# Shaping a nanobody against an EthD domain-containing protein

The surface covered by the starting nanobody combined hydrophobic side chains from the target's strands with neighbouring helices bearing both nonpolar and charged groups. The target was an EthD domain-containing protein from Aspergillaceae. Every structure and binding outcome here was computed, and none was measured.

Target sequence: MPFKILLKATRLPDTSPSTFKSRLESHIDLVKRLTGPDFPLSHRRSYINRPTTPSAEGTYPTTVLLGQQSDFSFDSIAELTFEDEAAFERFQKRVMEPEIAKLIQEDENGWSDREKLGIVVLGEVRETRR

Starting nanobody: QVQLVESGGRLVQTGGSLRLSCAASGDTSGRGLMGWFRQAPGKEREFVAAIMRGLDSTYYADSVAGRFTISRDNAKNTVALQMNSLKPEDTAIYYCAAMRLFYPGEESNYWGQGTQVTVSS

Predicted complex (target, then binder):
């Protein structure tokens, strides 16, 4: 049975949405290289749609169809899929290796707000199609 | 602000057992792993064991696997390290740590003050 987790990530205040996306994409390439066969079966990223040019106040508000801007303060979600929970545990063990952890953490510096990273286990995933 | 307080370190004989405890206070929501490091005289601090928040996943250094068991009590916000079959090379200061999930770089850790474990011949 697949094991899935959802990550919610937020840019640093001084980082533009376009820089955040560029850095996160290269960051995942690095993580894939460093973890090799322990990398998840799938790492799917979705980015909140934000303007490339800041407002007069220096912000990048998204188009909110329902709710408030504060409901969408994060910049991306990612769904990671592992073959099973044991595969997830191997990934975690691999990224905990001191040299790998240092390289990944150093690459994360300067664009991602690590204190706002959220990670949750997804339960049953259901889909209805036309 | 996170505070970690270790207890339980003492002198024990080779082959003996010892249980360390760590109580966490403050907001630990930003740290997904709790665990233990140790530092022997003249050596660098090394990873010993960790347990994941919310899952039963545990991680052990090769040098302690099979002899040490890490556990947690979420109601008391505590983490314990049961150390069996102790050897003189286990002698060290043991530090409780609260670590980031995925990439637990030591710069991001919250640390306790340490508790001394001494294993005599």
């Amino acid at each position: 049975m697949p094991f899935k987790i959802l990550l919610k990530a937020t840019r640093l205040p001084d980082t533009s949405p376009s820089t955040f996306k560029s850095r996160l994409e290269s960051h995942i390439d690095l993580v894939k290289r460093l973890t090799g066969p322990d990398f998840p079966l799938s790492h799917r990223r979705s980015y909140i749609n934000r303007p490339t040019t800041p407002s007069a106040e220096g912000t990048y508000p998204t188009t909110v169809l329902l709710g408030q801007q504060s409901d969408f303060s994060f910049d991306s979600i990612a769904e990671l899929t592992f073959e099973d929970e044991a595969a997830f545990e191997r990934f975690q063990k691999r990224v905990m290796e001191p040299e790998i952890a240092k390289l990944i953490q150093e690459d994360e510096n300067g664009w991602s707000d690590r204190e706002k990273l959220g990670i949750v286990v997804l339960g049953e995933v259901r889909e209805t199609r036309r | 602000q996170v505070q970690l307080v270790e207890s339980g370190g003492r002198l024990v004989q080779t082959g003996g057992s010892l249980r360390l405890s760590c109580a966490a206070s403050g907001d630990t929501s930003g740290r997904g792993l709790m665990g233990w490091f140790r530092q022997a005289p003249g050596k660098e601090r090394e990873f010993v064991a960790a347990i994941m928040r919310g899952l039963d996943s545990t991680y052990y250094a090769d040098s302690v696997a099979g002899r040490f068991t890490i556990s947690r009590d979420n109601a008391k916000n505590t983490v314990a390290l049961q150390m069996n079959s102790l050897k003189p090379e286990d002698t060290a200061i043991y530090y409780c740590a609260a670590m980031r999930l995925f990439y637990p770089g030591e710069e991001s850790n919250y640390w306790g003050q340490g508790t001394q474990v001494t294993v005599s011949s």

Residues are numbered sequentially along each chain, without an antibody numbering scheme. All mutations were in the binder, and each mutant was built from and compared with the current lead, the best design up to that point.

## 1. G54→A

Binder G54, in CDR2, had no stable contact with the target. Here G54→A raised predicted binding, and the mutant became the current lead. Alanine made no stable contact either, so the contacts did not explain the gain.

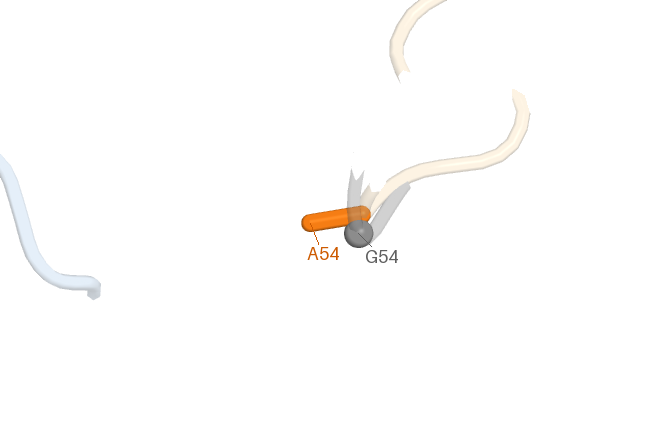
G54→A, with no target residue near enough to draw; close-ups show old side chains in gray, new ones in orange and target residues in blue. Here and below, any dashes link polar atoms that lie close in one sampled model; only those that persist from model to model count as bonds in the text.

## 2. G30→S/M52→S/A54→G/R100→L

Binder G30 (CDR1) and A54 had no lasting contacts, while M52 (CDR2) rested on target F88 and Q92. In CDR3, R100 formed a salt bridge with target E108 but lay against the similarly charged R114.

The mutant was predicted to bind about as tightly as the current lead, which stayed. S30 grazed target E115, S52 and G54 made no stable contact, and L100 leaned on target R114. Removing both an attraction and a repulsion at position 100 may have evened out.

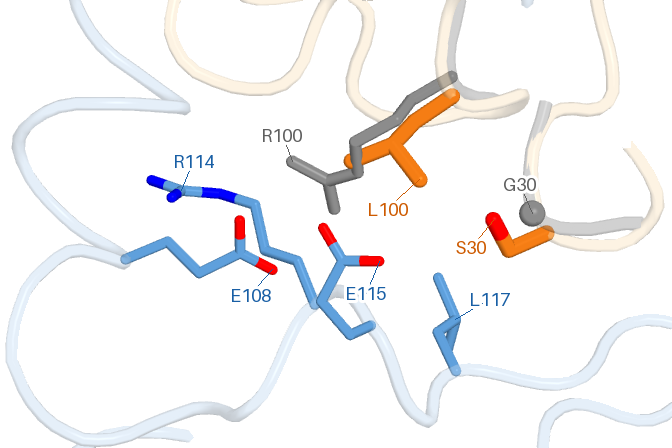
R100→L and G30→S with target E108, R114, E115 and L117.

## 3. L101→I

Binder L101, in CDR3, lay against target I119. The L101→I mutation left predicted affinity about unchanged and was not kept. Isoleucine, equally large and hydrophobic, touched the same residue.

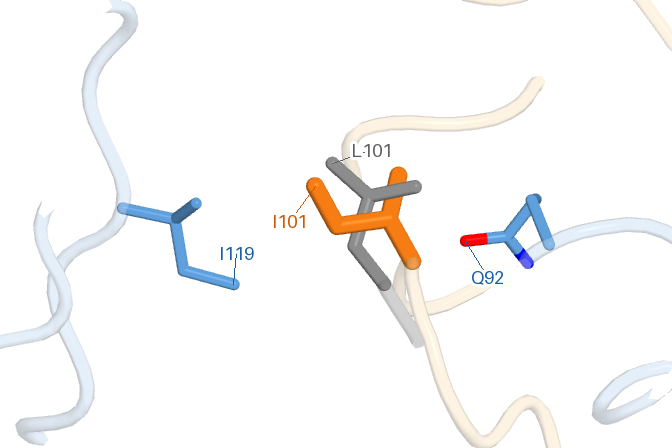
L101→I with target Q92 and I119.

## 4. M52→T/R100→D/P104→A/S108→N

Alongside binder M52 and R100, this changed CDR3's P104, which rested on target M96, and S108, which skimmed target Q105 and R114. After these mutations, predicted affinity was lower, and the lead stood.

D100 formed a salt bridge with target R114 and N108 stayed peripheral, but T52 and A104 gave up their predecessors' packing. That loss may have outweighed the new charge pair, though no mutation was isolated.

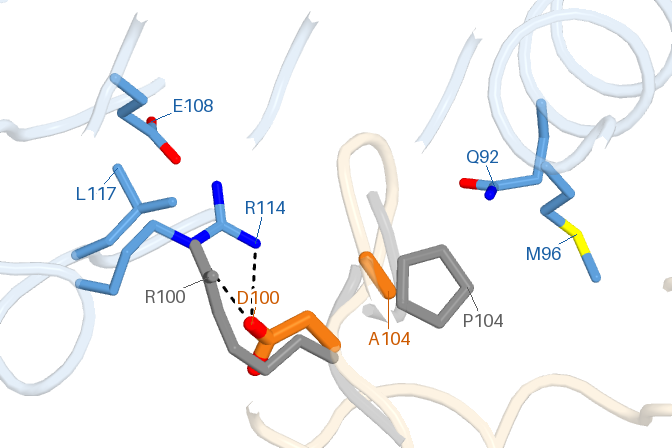
R100→D and P104→A with target Q92, M96, E108, R114 and L117.

## 5. F102→W

Binder F102, in CDR3, sat in a pocket of target I5, L7, F88, F91 and I119, with a backbone hydrogen bond to target Q92. What F102→W did was cut predicted affinity sharply, and it was dropped.

Tryptophan still reached target L7, F91 and I119 but lost I5 and F88. Binder R31's salt bridge to target E115 also vanished, as did binder F47's contact with target M96. The larger ring probably fitted poorly and disturbed the surrounding interface.

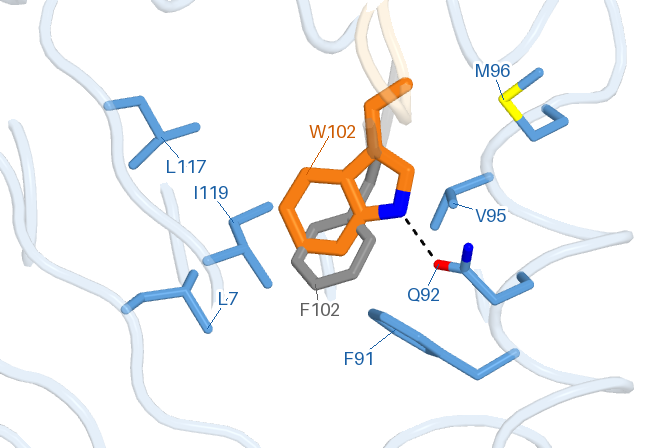
F102→W with target L7, F91, Q92, V95, M96, L117 and I119.

## 6. Y59→H/F102→Y/Y103→F/P104→E

Binder Y59, in CDR2, covered target Q92, K93 and M96. In CDR3, F102 filled the pocket, Y103 met target V95, I104 and E108, and P104 met target M96.

Here the mutations greatly lowered predicted binding and were discarded. The mutant could not be placed reliably on the target, so no contact or single mutation could be blamed.

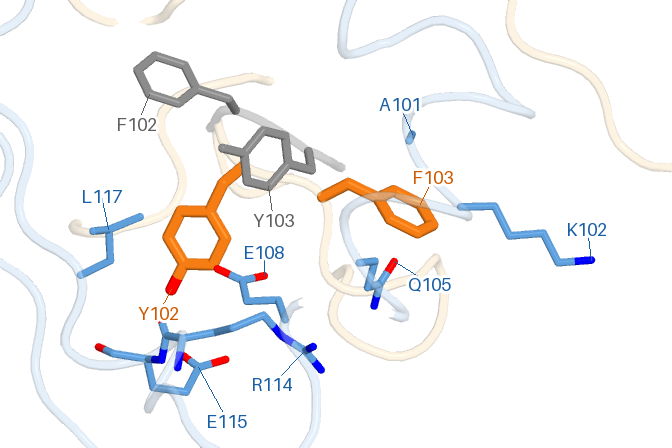
F102→Y and Y103→F, laid onto the earlier design's pose, with target A101, K102, Q105, E108, R114, E115 and L117.

## 7. L101→M

Binder L101, the neighbour of target I119, became methionine. The resulting binder was predicted to hold about as tightly as the current lead and did not replace it. M101 met target F88 instead, suggesting that a flexible hydrophobic side chain could use either partner.

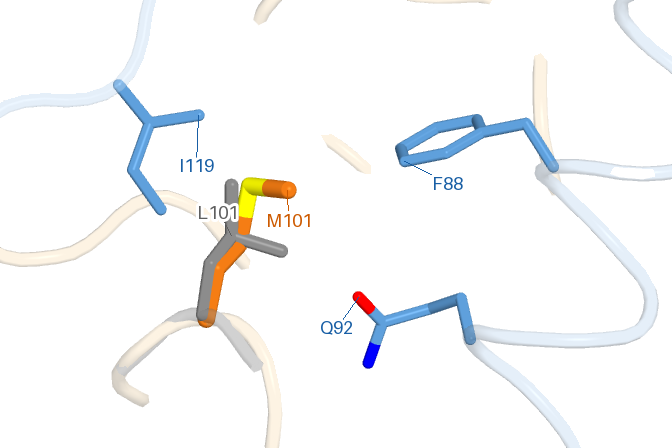
L101→M with target F88, Q92 and I119.

## 8. Y103→E

Binder Y103 lay along target V95, I104 and E108. The Y103→E mutation spared predicted affinity but was not adopted. Glutamate lost the hydrophobic contacts and sat beside the negative charge of target E108. The contacts did not explain this tolerance.

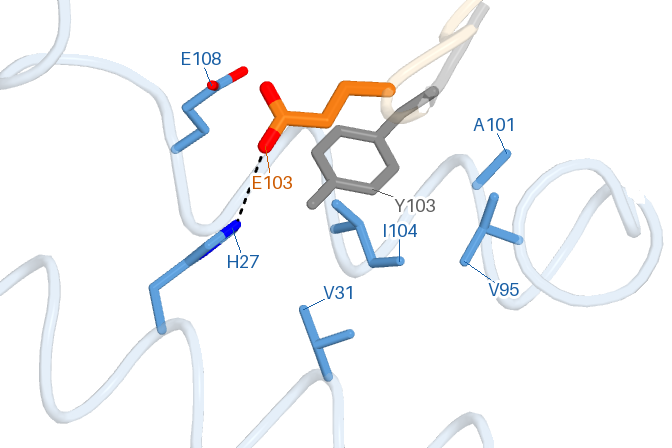
Y103→E with target H27, V31, V95, A101, I104 and E108.

## 9. L33→R

Binder L33, in CDR1, touched target M96. After L33→R, predicted affinity was far lower, and leucine stayed. Arginine still reached target M96, but putting a long, charged side chain against this nonpolar spot was probably costly.

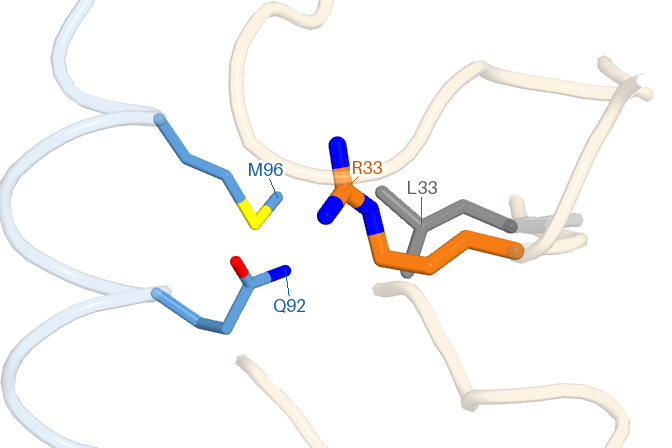
L33→R with target Q92 and M96.

## 10. L101→H

Histidine replaced binder L101 and its contact with target I119. The effect was a steep fall in predicted affinity, so the lead was unchanged.

H101 only brushed target M96, and binder G105 lost its backbone hydrogen bond to target Q105. Since leucine, isoleucine and methionine all served, a rigid, polar ring seemed ill suited to this hydrophobic patch.

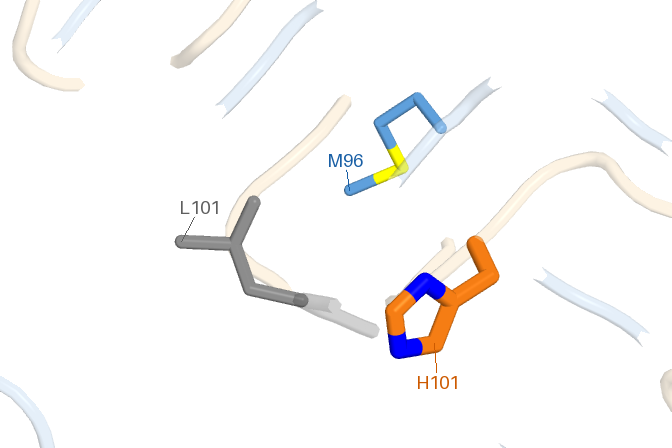
L101→H with target M96, the old binder laid onto the new pose.

## 11. F102→T

The pocket-filling binder F102 became a small, polar threonine. Here F102→T lowered predicted binding and was set aside. T102 made only glancing contact with target Q92, leaving the pocket unfilled. Together with tryptophan, this suggested a preference for a single aromatic ring.

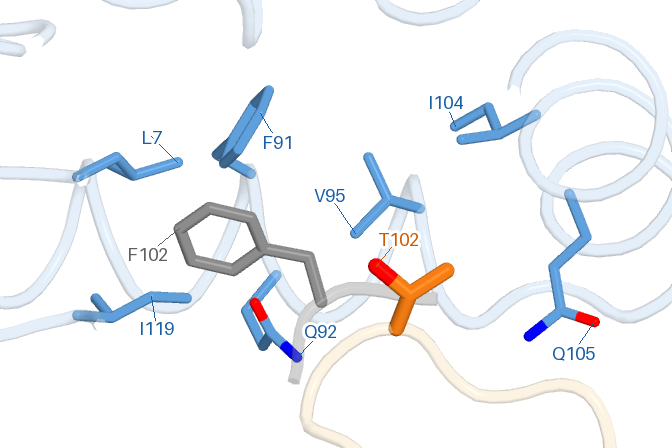
F102→T with target L7, F91, Q92, V95, I104, Q105 and I119.

## 12. G30→N/M52→N/R100→E/L101→I

Binder G30 had no stable partner, M52 touched target F88 and Q92, R100 paired with target E108, and L101 met target I119. The mutant was a predicted match for the current lead, which was retained.

N30 hydrogen-bonded to target E115 and E100 formed a salt bridge with target R114, while N52 lost contact and I101 touched only lightly. Polar gains may have offset packing losses. With opposite charges nearby, position 100 could apparently find a partner with either sign.

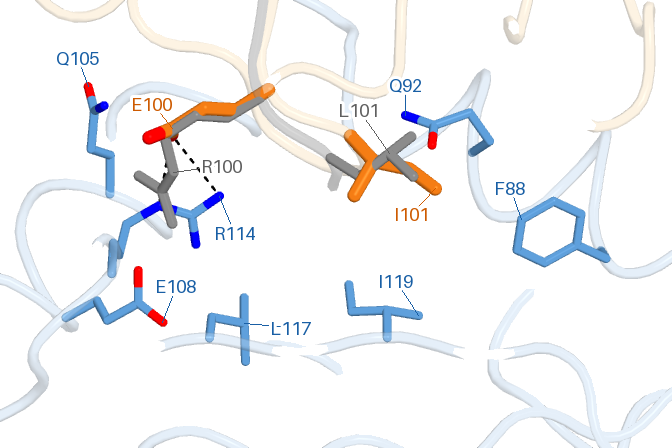
R100→E and L101→I with target F88, Q92, Q105, E108, R114, L117 and I119.

## 13. M52→S/D56→P/L101→I/F102→Y

Binder M52 rested on target F88 and Q92, D56 in CDR2 had no stable contact, L101 met target I119, and F102 occupied the pocket. These mutations together boosted predicted affinity, and all passed into the new current lead.

Y102 kept target I5, L7, F91 and I119 and the backbone bond to Q92, and additionally reached target L80. I101 took over target F88, S52 made no stable contact, and P56 skimmed target E85. Binder Y103 gained a hydrogen bond to target H27.

Tyrosine may have filled the pocket more fully, and proline may have stiffened CDR2. Only L101→I had been tried alone, with little effect, so the credit belonged to the combination.

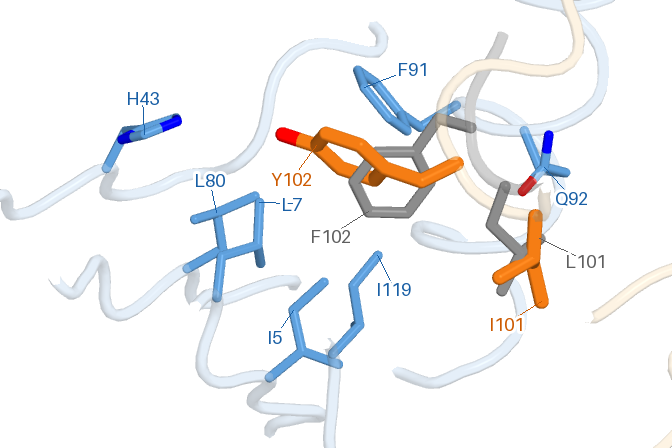
F102→Y and L101→I with target I5, L7, H43, L80, F91, Q92 and I119.

## 14. Y59→V

Binder Y59 now spanned target E89, Q92, K93 and M96. After Y59→V, predicted affinity was much lower, and tyrosine stayed.

Valine reached only target K93 and M96, and binder S57 lost its hydrogen bond to target E89. A broad ring probably covered this helical surface in a way that a short, branched side chain could not.

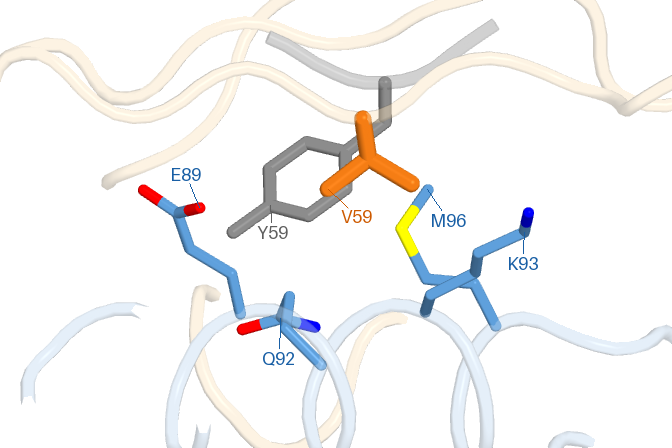
Y59→V with target E89, Q92, K93 and M96.

## 15. A50→L/Y59→W/R100→Y/Y103→V

Binder A50, in CDR2, grazed target M96, Y59 covered the adjoining surface, and R100 paired with target E108. Y103 touched target H27, V31, I104 and E108.

What this set did was reduce predicted affinity drastically, and it was rejected. No trustworthy binding arrangement emerged. Crowding near target M96 by the larger L50 and W59 was one untested possibility.

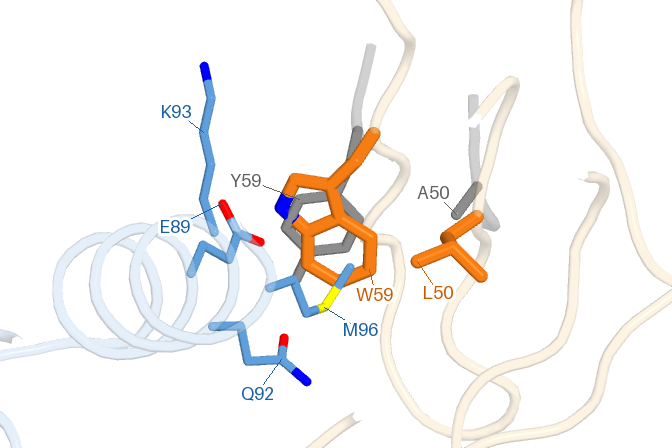
Y59→W and A50→L with target E89, Q92, K93 and M96.

## 16. G105→N

Binder G105, in CDR3, lightly touched target A101 and Q105. Here G105→N weakened predicted binding severely, and glycine was kept.

N105 found no stable partner. Binder E106 and E107 lost their backbone hydrogen bonds to target Q105, and binder P104 left target V95. Glycine likely allowed a close approach or backbone shape that supported its neighbours.

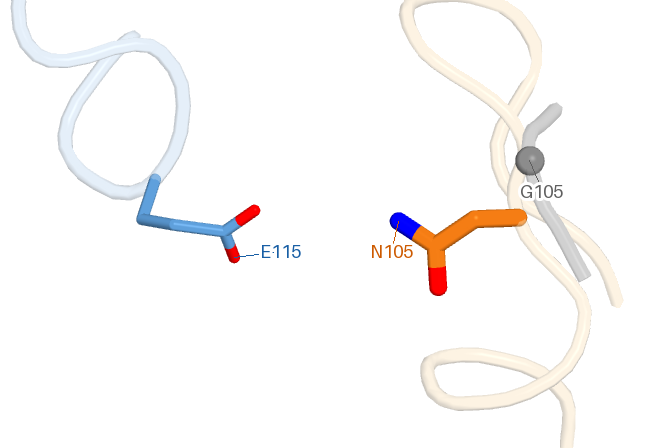
G105→N with target E115, the old binder laid onto the new pose.

## 17. L33→I/Y59→Q/Y102→F/Y103→V

Binder L33 now just reached target Q92, Y59 covered target E89, Q92, K93 and M96, Y102 filled the pocket, and Y103 bonded to target H27. The mutant was predicted to be a far looser binder than the current lead and went no further.

Its position on the target was too uncertain to read contacts. Losing the ring at 59 may have contributed, as it appeared to with valine.

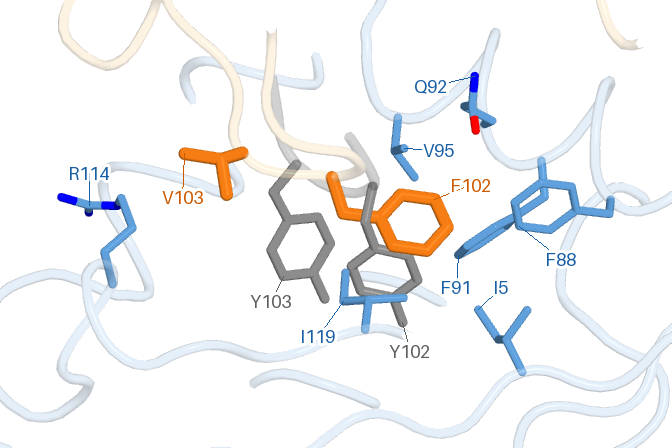
Y102→F and Y103→V with target I5, F88, F91, Q92, V95, R114 and I119.

## 18. T28→I/R100→G/I101→L/Y102→F

Binder T28, in CDR1, had no stable contact, R100 paired with target E108, I101 rested on target F88, and Y102 sat in the pocket. These mutations badly compromised predicted affinity and were not retained.

The binder shifted, and neither I28 nor G100 held a contact. L101 met target Q92 and I119, while F102 regained target F88 but missed I5, L7 and L80. Binder R31 and Y103 lost their bonds to target E115 and H27. Since L101 and F102 had worked earlier, glycine at 100 may have loosened the loop, though it was never tried alone.

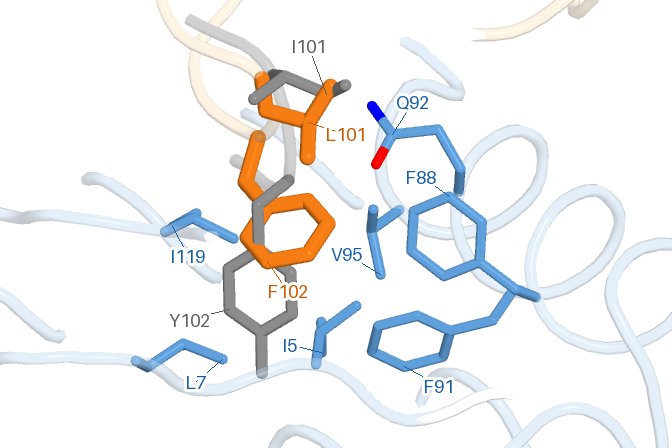
Y102→F and I101→L with target I5, L7, F88, F91, Q92, V95 and I119.

## The best design and what the target favors

The best design was mutant 13, carrying M52→S/G54→A/D56→P/L101→I/F102→Y relative to the start. It had a confidently modelled interface and was predicted to bind better than the starting nanobody.

Final nanobody: QVQLVESGGRLVQTGGSLRLSCAASGDTSGRGLMGWFRQAPGKEREFVAAISRALPSTYYADSVAGRFTISRDNAKNTVALQMNSLKPEDTAIYYCAAMRIYYPGEESNYWGQGTQVTVSS

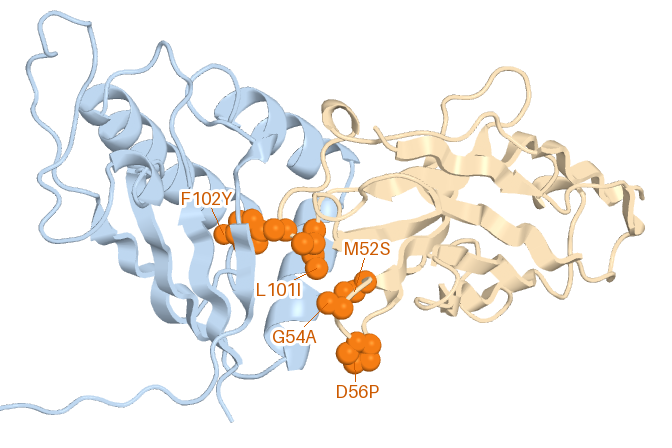
The final complex, with the target pale blue, the binder pale orange and side chains differing from the start as orange spheres.

The predictions favored tyrosine or phenylalanine at binder position 102, in the pocket around target I5, L7, F91 and I119, with tyrosine also reaching target L80. Beside it, binder position 101 suited a non-aromatic hydrophobic side chain facing target F88 or I119. They also favored binder Y59 across target E89, Q92, K93 and M96, and glycine at 105, next to the backbone bonds with target Q105. Alanine at 54 helped without a visible contact.

Binder R31 and S57 supplied polar links to target E115 and E89, while binder F47 and P104 rested on target M96. Binder positions 52 and 100 accepted varied side chains in some combinations, and 103 tolerated glutamate in an earlier lead.

The predictions argued against tryptophan or threonine at binder position 102, histidine at 101, arginine at 33, valine at 59 and asparagine at 105. Every combination that replaced binder Y59 also lost a reliable placement on the target.